Mutating a minibinder against a DUF3889 domain-containing protein

The binder covers a patch of the target where a helix lies beside the exposed edge of a beta strand, a surface that mixes hydrophobic side chains, charged groups and open backbone. The target is a DUF3889 domain-containing protein from Paenibacillus beijingensis, and the binder is a helical minibinder of 70 residues.

Target sequence: MLIWAVPALWAVPSISSAEPSYARFGRIAVKETIAKYGAEVVDYRYDGRFPLPDDMAEERFRLWLRKENREFGVTVHMTIVPSTNRLVSIRWESGTS

Starting binder: SLEEVIERLKEMMEEYGMTKEMREEVLKLLREKGVENYKEVIEELRKKFPERGQGLVDIVEQFLRELEAQ

Predicted structure:
Amino acid sequence: MLIWAVPALWAVPSISSAEPSYARFGRIAVKETIAKYGAEVVDYRYDGRFPLPDDMAEERFRLWLRKENREFGVTVHMTIVPSTNRLVSIRWESGTS
Amino acid sequence: SLEEVIERLKEMMEEYGMTKEMREEVLKLLREKGVENYKEVIEELRKKFPERGQGLVDIVEQFLRELEAQ
């Protein structure tokens, strides 16, 4: 099992050294979103990394989800420290636009 | 080997929370065409999931491309 609830806080090493950093955050975003909503993922988009004050940045992902007969979108906002790729926080916003 | 690719791909698709429909189609096409023909697998997947799914198909494509390069 890959155990990545908050990888910057756990002693679980990254096994994907050749993997782009946003892909690792993308897997975390999906895992946490499934845990939060209990839904399947119909589609997934990475929006990019956006600068924030105090040497932080935001990785942003759009997920399209399906639970029972309803499809809905969420935007996942992950605050990180770019110099260490440490995850600071995750925030969910309704909608993908 | 094909079976090793299939097992790693199943794990990745489950990690991304993909629907059963998409996971089954990916595996069906991969078994029919083989990993060496992954570009054809991807072309068919894009036709099958034209509105929602393109981003996940991109993930599958990148995964298979990286495995082929090993």
């Amino acid at each position: 099992m890959l155990i990545w609830a908050v990888p910057a806080l756990w002693a679980v090493p990254s096994i994907s050294s050749a993997e782009p950093s946003y892909a690792r955050f993308g897997r975390i975003a999906v895992k946490e979103t499934i845990a939060k909503y209990g839904a399947e993922v119909v589609d997934y988009r990475y929006d990019g990394r956006f600068p924030l004050p105090d040497d932080m940045a935001e990785e942003r992902f759009r997920l399209w989800l399906r639970k029972e007969n309803r499809e809905f979108g969420v935007t996942v906002h992950m605050t990180i420290v770019p110099s260490t790729n440490r995850l600071v926080s995750i925030r969910w916003e309704s909608g993908t636009s | 080997s094909l079976e090793e690719v299939i097992e790693r791909l199943k794990e990745m698709m489950e990690e991304y929370g993909m629907t059963k429909e998409m996971r089954e189609e990916v595996l069906k096409l991969l078994r029919e065409k083989g990993v060496e023909n992954y570009k054809e697998v991807i072309e068919e997947l894009r036709k099958k999931f034209p509105e929602r799914g393109q981003g996940l198909v991109d993930i599958v494509e990148q995964f298979l491309r990286e495995l082929e390069a090993q």

All structures and effects on binding described here come from a prediction model, with nothing measured at the bench.

At the start, binder E15 and Y16, at the end of the first helix, meet target R27, and G17 and T19 in the following loop reach the target strand. Further along, binder R52 rests against target V42 and W64, the backbone of residues 53 to 56 hydrogen-bonds to target D43, and I59 lies against target Y44. Each step mutates the parent, meaning the best design so far, and its mutations are kept only if the variant outranks that parent. Mutated positions always belong to the binder.

1. Y16 lies against target R27 and Y44, and G17 makes a backbone hydrogen bond with target V41. What does Y16W/G17F do? The variant ranks better and becomes the parent. W16 adds target G26 and V30 to the tyrosine's contacts, and F17 keeps the backbone bond while reaching target I34, although binder E15 and L56 each lose some packing. The larger rings probably bury more of the target helix's hydrophobic face, but their shares cannot be separated.

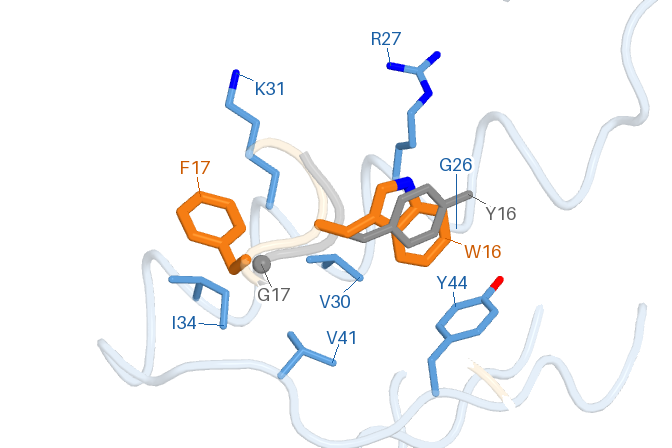
Y16W/G17F near target R27, V30, I34, V41 and Y44, with old side chains gray, new ones orange and target residues blue. Only one of the repeated predictions is pictured each time, with dashes for its possible hydrogen bonds; the description keeps to bonds found in a majority of the models.

2. M18 only brushes target E40 and V41, while T19 sits against target E40, V42 and R66. How does M18A/T19Y fare? It ranks far worse, and the model cannot place the binder reliably. With no contacts to inspect, one can only guess that tyrosine crowds the strand or that alanine leaves the loop poorly supported.

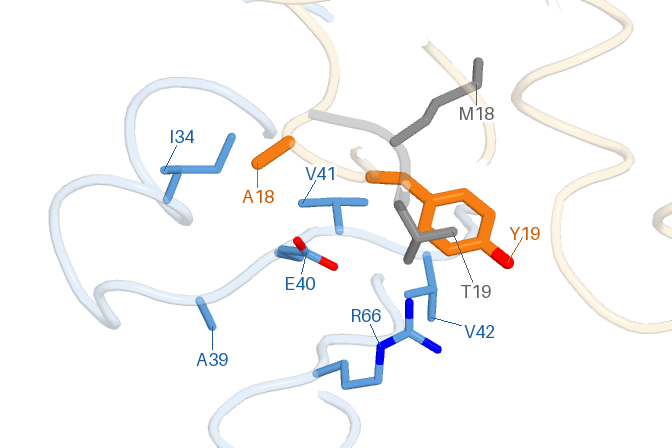
M18A/T19Y beside target E40, V41, V42 and R66.

3. W16 covers target G26, R27, V30 and Y44, and the G53 backbone bonds to target D43. What follows from W16E/G53H? The design scores far below the parent, with no dependable binding mode. Glutamate could in principle pair with target R27, but it gives up a broad hydrophobic surface, and histidine may distort a turn that suits glycine.

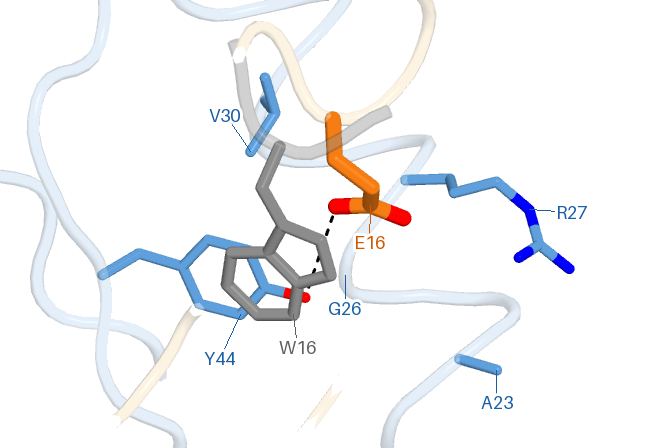
W16E near target G26, R27, V30 and Y44.

4. E15 now grazes target R27 and V30, next to the W16 ring that rests on both. Where does E15D/W16R rank? Far lower, and its position on the target is uncertain. Arginine removes the ring and brings positive charge toward target R27, both plausible costs, though the shorter acid at 15 may also contribute.

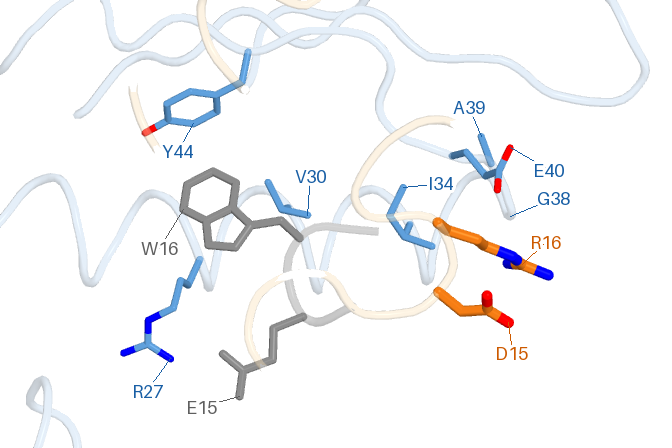
E15D/W16R overlaid on the parent's pose, near target R27, V30 and Y44.

5. E15 has only light contact with target R27 and V30, as does Q54 with target D43 and R45. What is the effect of E15P/Q54N? The variant comes out far behind in the prediction, and no trustworthy complex emerges. Proline lacks a backbone NH and may disrupt the helix end that presents W16, but the asparagine is not tested alone.

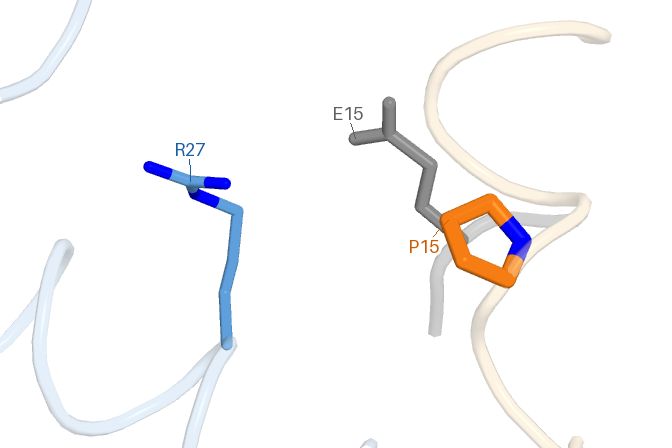
E15P overlaid on the parent's pose, beside target R27.

6. T19 contacts target E40, V42 and R66, while L56 lies along target V41 to D43 and bonds to D43 through its backbone. How does T19N/L56Y compare? It ranks far worse. Y56 preserves the leucine's contacts, but N19 retains only target E40. Binder W16 and F17 gain target A23 and K31 respectively, yet the backbone bond to target V41 disappears, along with binder E21's salt bridge to target R66 and binder R52's contact with target V42. The likely cost is a looser hold on the strand.

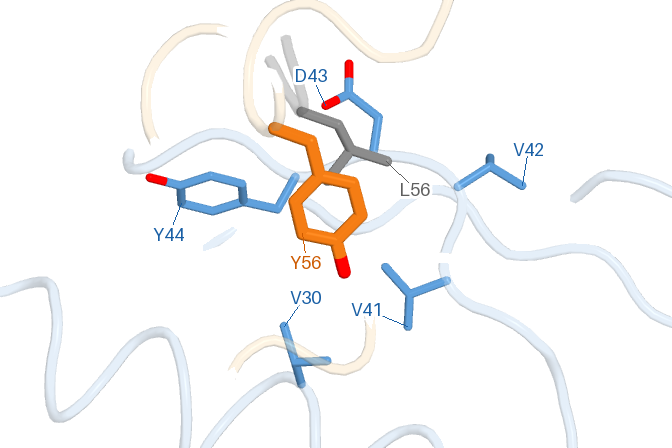
L56Y along target V41, V42, D43 and Y44.

7. F17 touches target I34 and pairs its backbone with target V41, and Q54 skims target D43 and R45. What happens with F17I/Q54H? The result scores far below the parent and cannot be positioned with confidence. Isoleucine is hydrophobic too, but its branch next to the backbone may not suit a loop position that began as glycine. The histidine could equally be responsible.

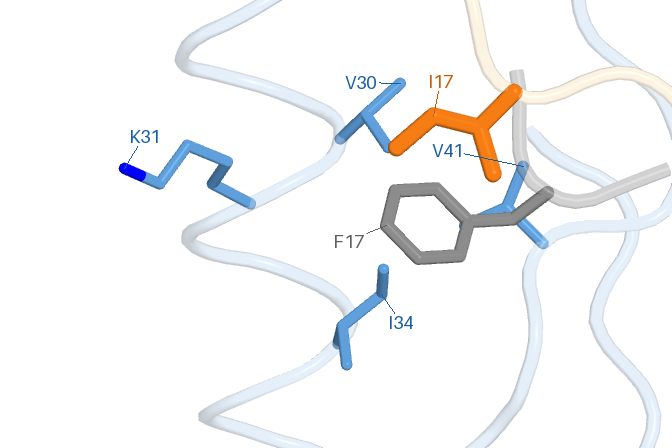
F17I near target V30, K31, I34 and V41.

8. G53 and G55 both hydrogen-bond to target D43 through their backbones. What does G53R/G55P bring? A far lower rank, with no reliable pose. Backbone NH groups at the start of a helix are natural partners for an aspartate. Proline removes the NH at 55, and arginine at 53 may strain the turn, so this arrangement is probably spoiled.

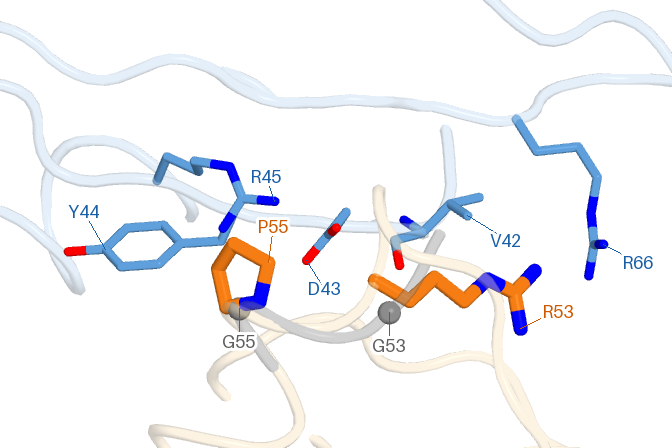
G53R/G55P overlaid on the parent's pose, near target V42, D43 and R45.

9. F17 meets target I34 and V41, and L56 rests along target V41 to D43. How does the model judge F17E/L56N? The variant ranks far worse, and the binder shifts. E17 contacts target V30 and I34 and forms a salt bridge with target K31, but loses the backbone bond to target V41. N56 keeps only faint contact with the strand. Binder R52 gains a salt bridge to target E71 as binder E21 loses its own to target R66. The new charge pairs apparently cannot replace the lost backbone bonds and hydrophobic packing.

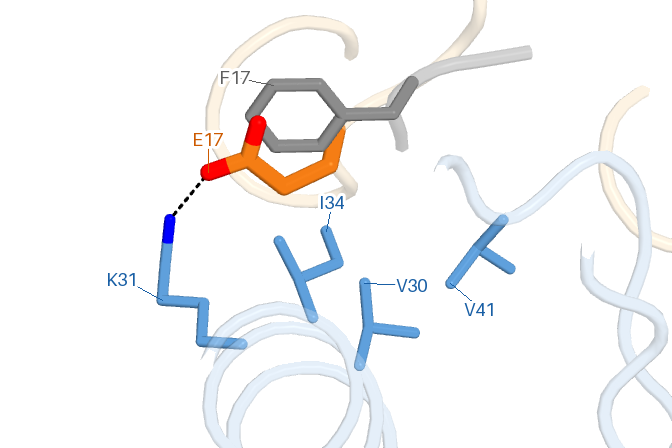
F17E beside target V30, K31, I34 and V41.

10. With F17 against target I34 and bonded to V41, and Q54 at the fringe of target D43 and R45, what does F17R/Q54E do? It ranks about level with the parent, which stays. The pose moves, but R17 keeps the phenylalanine's contacts, presumably using its long aliphatic stem against target I34. E54 gains a backbone bond to target D43 and a salt bridge with target R45, and binder L56 regains target Y44. These additions bring no net predicted benefit.

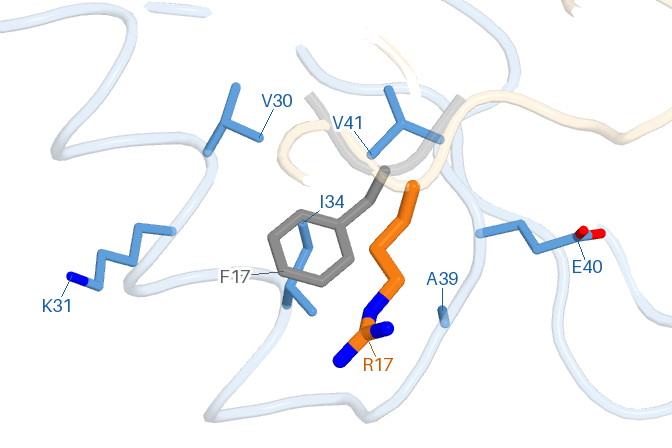
F17R near target K31, I34, E40 and V41.

11. E15 lightly touches target R27 and V30, while E21 forms a salt bridge with target R66 but also sits near the like-charged target E40. Where does E15K/E21L land? Far behind in the prediction. K15 only grazes target R27, and L21 makes no lasting contact. In the shifted pose binder R52 pairs with target E71, but F17 loses its backbone bond and both T19 and L56 lose some strand packing. Removing acids from beside two target arginines probably outweighs any relief near target E40.

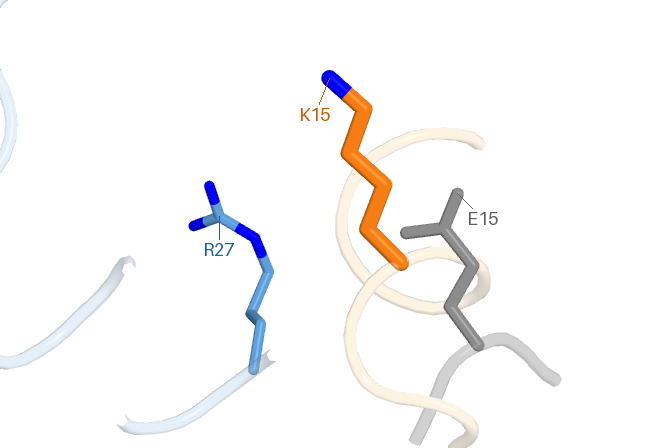
E15K beside target R27.

12. E15 sits at the edge of target R27 and V30, and F17 engages target I34 and V41. What comes of E15R/F17L? It scores far below the parent. R15 puts its positive charge near target R27, while L17 lies against target V30, K31 and I34 without the backbone bond to V41. Binder T19 loses target E40 and V42, and binder E21 loses target R66, although the bridge from binder R52 to target E71 appears. Repulsion and a loop displaced from the strand are both plausible causes.

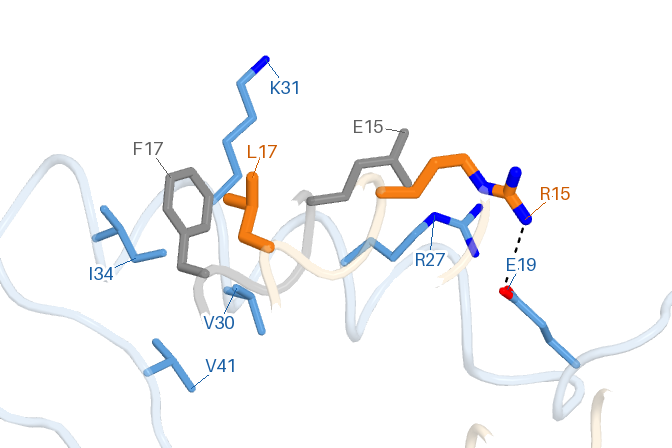
E15R/F17L near target R27, V30, K31, I34 and V41.

13. F17 contacts target I34 and bonds to V41, and Q54 just reaches target D43 and R45. How does F17R/Q54R rank? Higher, and it becomes the parent. Each arginine keeps its predecessor's contacts, and binder R52 gains the salt bridge to target E71. This variant differs from step 10 only at 54, so arginine is favored over glutamate there when 17 is arginine. The slight contacts of R54 do not explain why. The bridge to target E71 may help, but it also forms in variants that rank far lower.

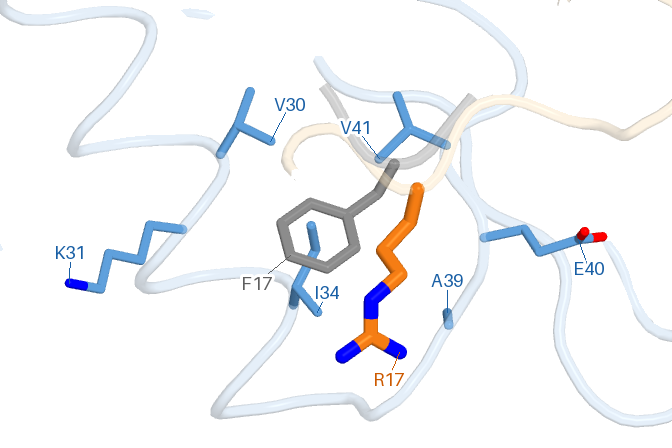
F17R alongside target K31, I34, E40 and V41.

14. M12 has no regular contact with the target, whereas L56 lines target V41 to D43 and bonds to D43. What does M12I/L56F change? The design ranks worse. I12 stays clear of the target, and F56 adds target Y44 but loses the bond to D43. The pose shifts, and binder R17 gives up its bond to target V41 while meeting target V30 and the like-charged K31. The ring may be too bulky for close backbone pairing, though an internal effect of I12 is also possible.

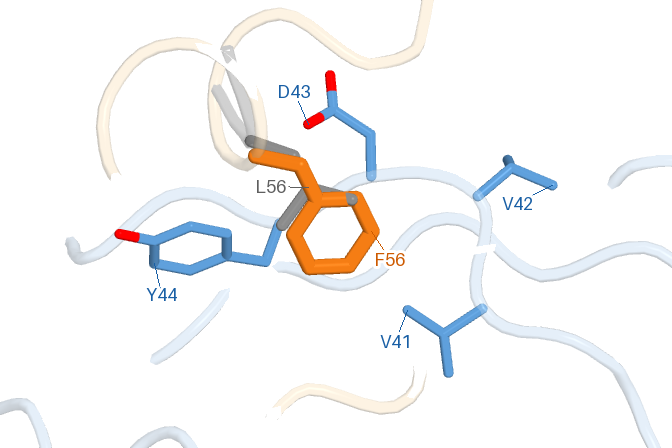
L56F near target V41 to Y44, with the parent overlaid on the new pose.

15. G55 and L56 both offer backbone bonds to target D43, and L56 also covers target V41 and V42. What is predicted for G55E/L56I? It comes out far behind, with no credible placement on the target. Glutamate would add bulk and negative charge beside target D43, and isoleucine's different branching may fit the strand poorly.

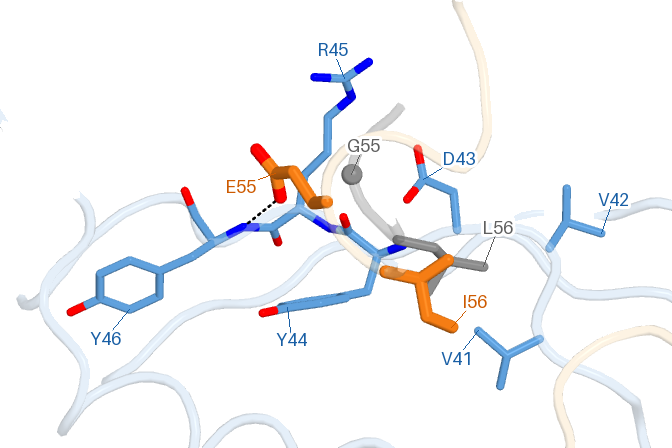
G55E/L56I along target V41 to R45.

16. R17 rests against target I34 and bonds to V41, while E66 has no persistent target contact. How does R17G/E66T do? It scores below the parent. G17 keeps the backbone bond but loses target I34, and T66 makes no steady contact either. This suggests that a side chain at 17 is useful, although threonine could also weaken the binder's last helix.

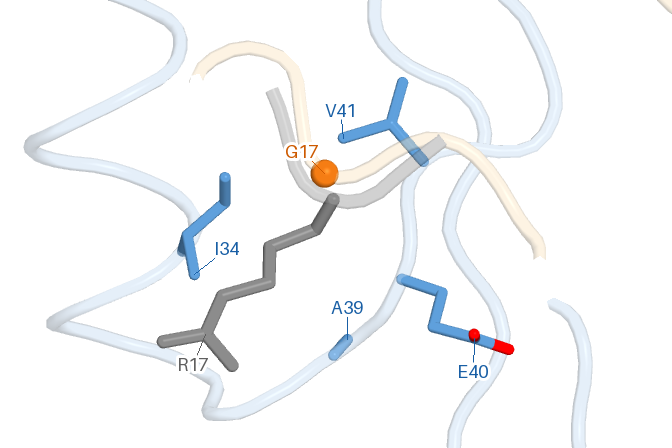
R17G near target I34, E40 and V41.

17. M18 skims target E40 and V41, and E66 makes no lasting contact. What results from M18F/E66I? The variant ranks lower. F18 has the same faint contacts as methionine, and I66 gains none, so the interface offers no explanation.

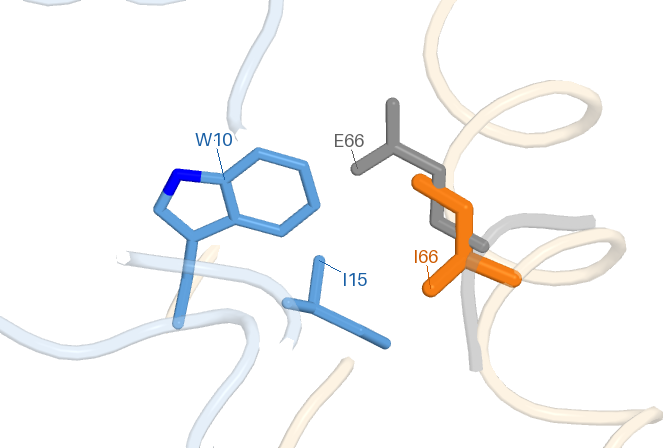
E66I with target W10 and I15, and the parent overlaid on the new pose.

18. In the current parent, E15 forms a salt bridge with target R27, and W16 lies against target R27, V30 and Y44. How does E15Q/W16Y compare? It ranks far worse. Q15 only brushes target V30 and I34, and Y16 keeps V30 alone, while binder T19 picks up target R66. Both positions let go of target R27, which probably explains much of the drop.

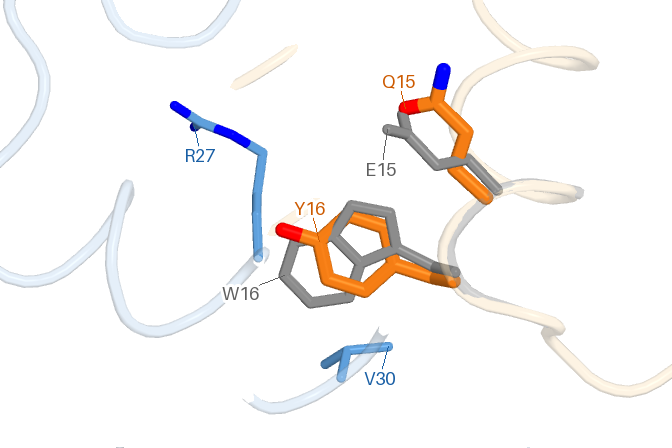
E15Q/W16Y near target R27 and V30, with the parent overlaid on the new pose.

The best design is the one from step 13, which carries Y16W/G17R/Q54R relative to the start. It ranks far better than the starting binder, and its interface is predicted with confidence.

Final binder: SLEEVIERLKEMMEEWRMTKEMREEVLKLLREKGVENYKEVIEELRKKFPERGRGLVDIVEQFLRELEAQ

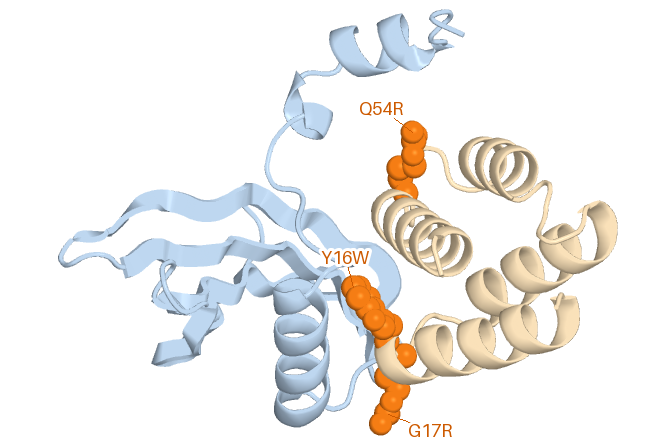
The final complex, with the target pale blue, the binder pale orange and side chains that differ from the start as orange spheres.

Against the target helix, the predictions favor an acid at binder position 15 to pair with target R27, and tryptophan at 16 to cover target R27, V30 and Y44. Position 17 does best with a side chain that reaches target I34 while its backbone stays bonded to target V41, as arginine and phenylalanine can.

Along the strand, they favor glycines at binder 53 and 55 and leucine at 56, all offering backbone bonds to target D43. Binder L56, T19 and R52 cover target V42, R52 also pairs with target E71, and the hydrophobic I59 meets target Y44. At binder 54, arginine is preferred to glutamate, for reasons the contacts leave open.

The predictions disfavor positive charge facing target R27, proline at binder 15 or 55, side chains in place of the two glycines, and aromatic, polar or beta-branched replacements for L56. Since every step changes two residues, these warnings are inferences from pairs. The most consistent is to protect the backbone bonds to target V41 and D43, because every variant seen to lose one ranks below its parent, whatever it gains elsewhere.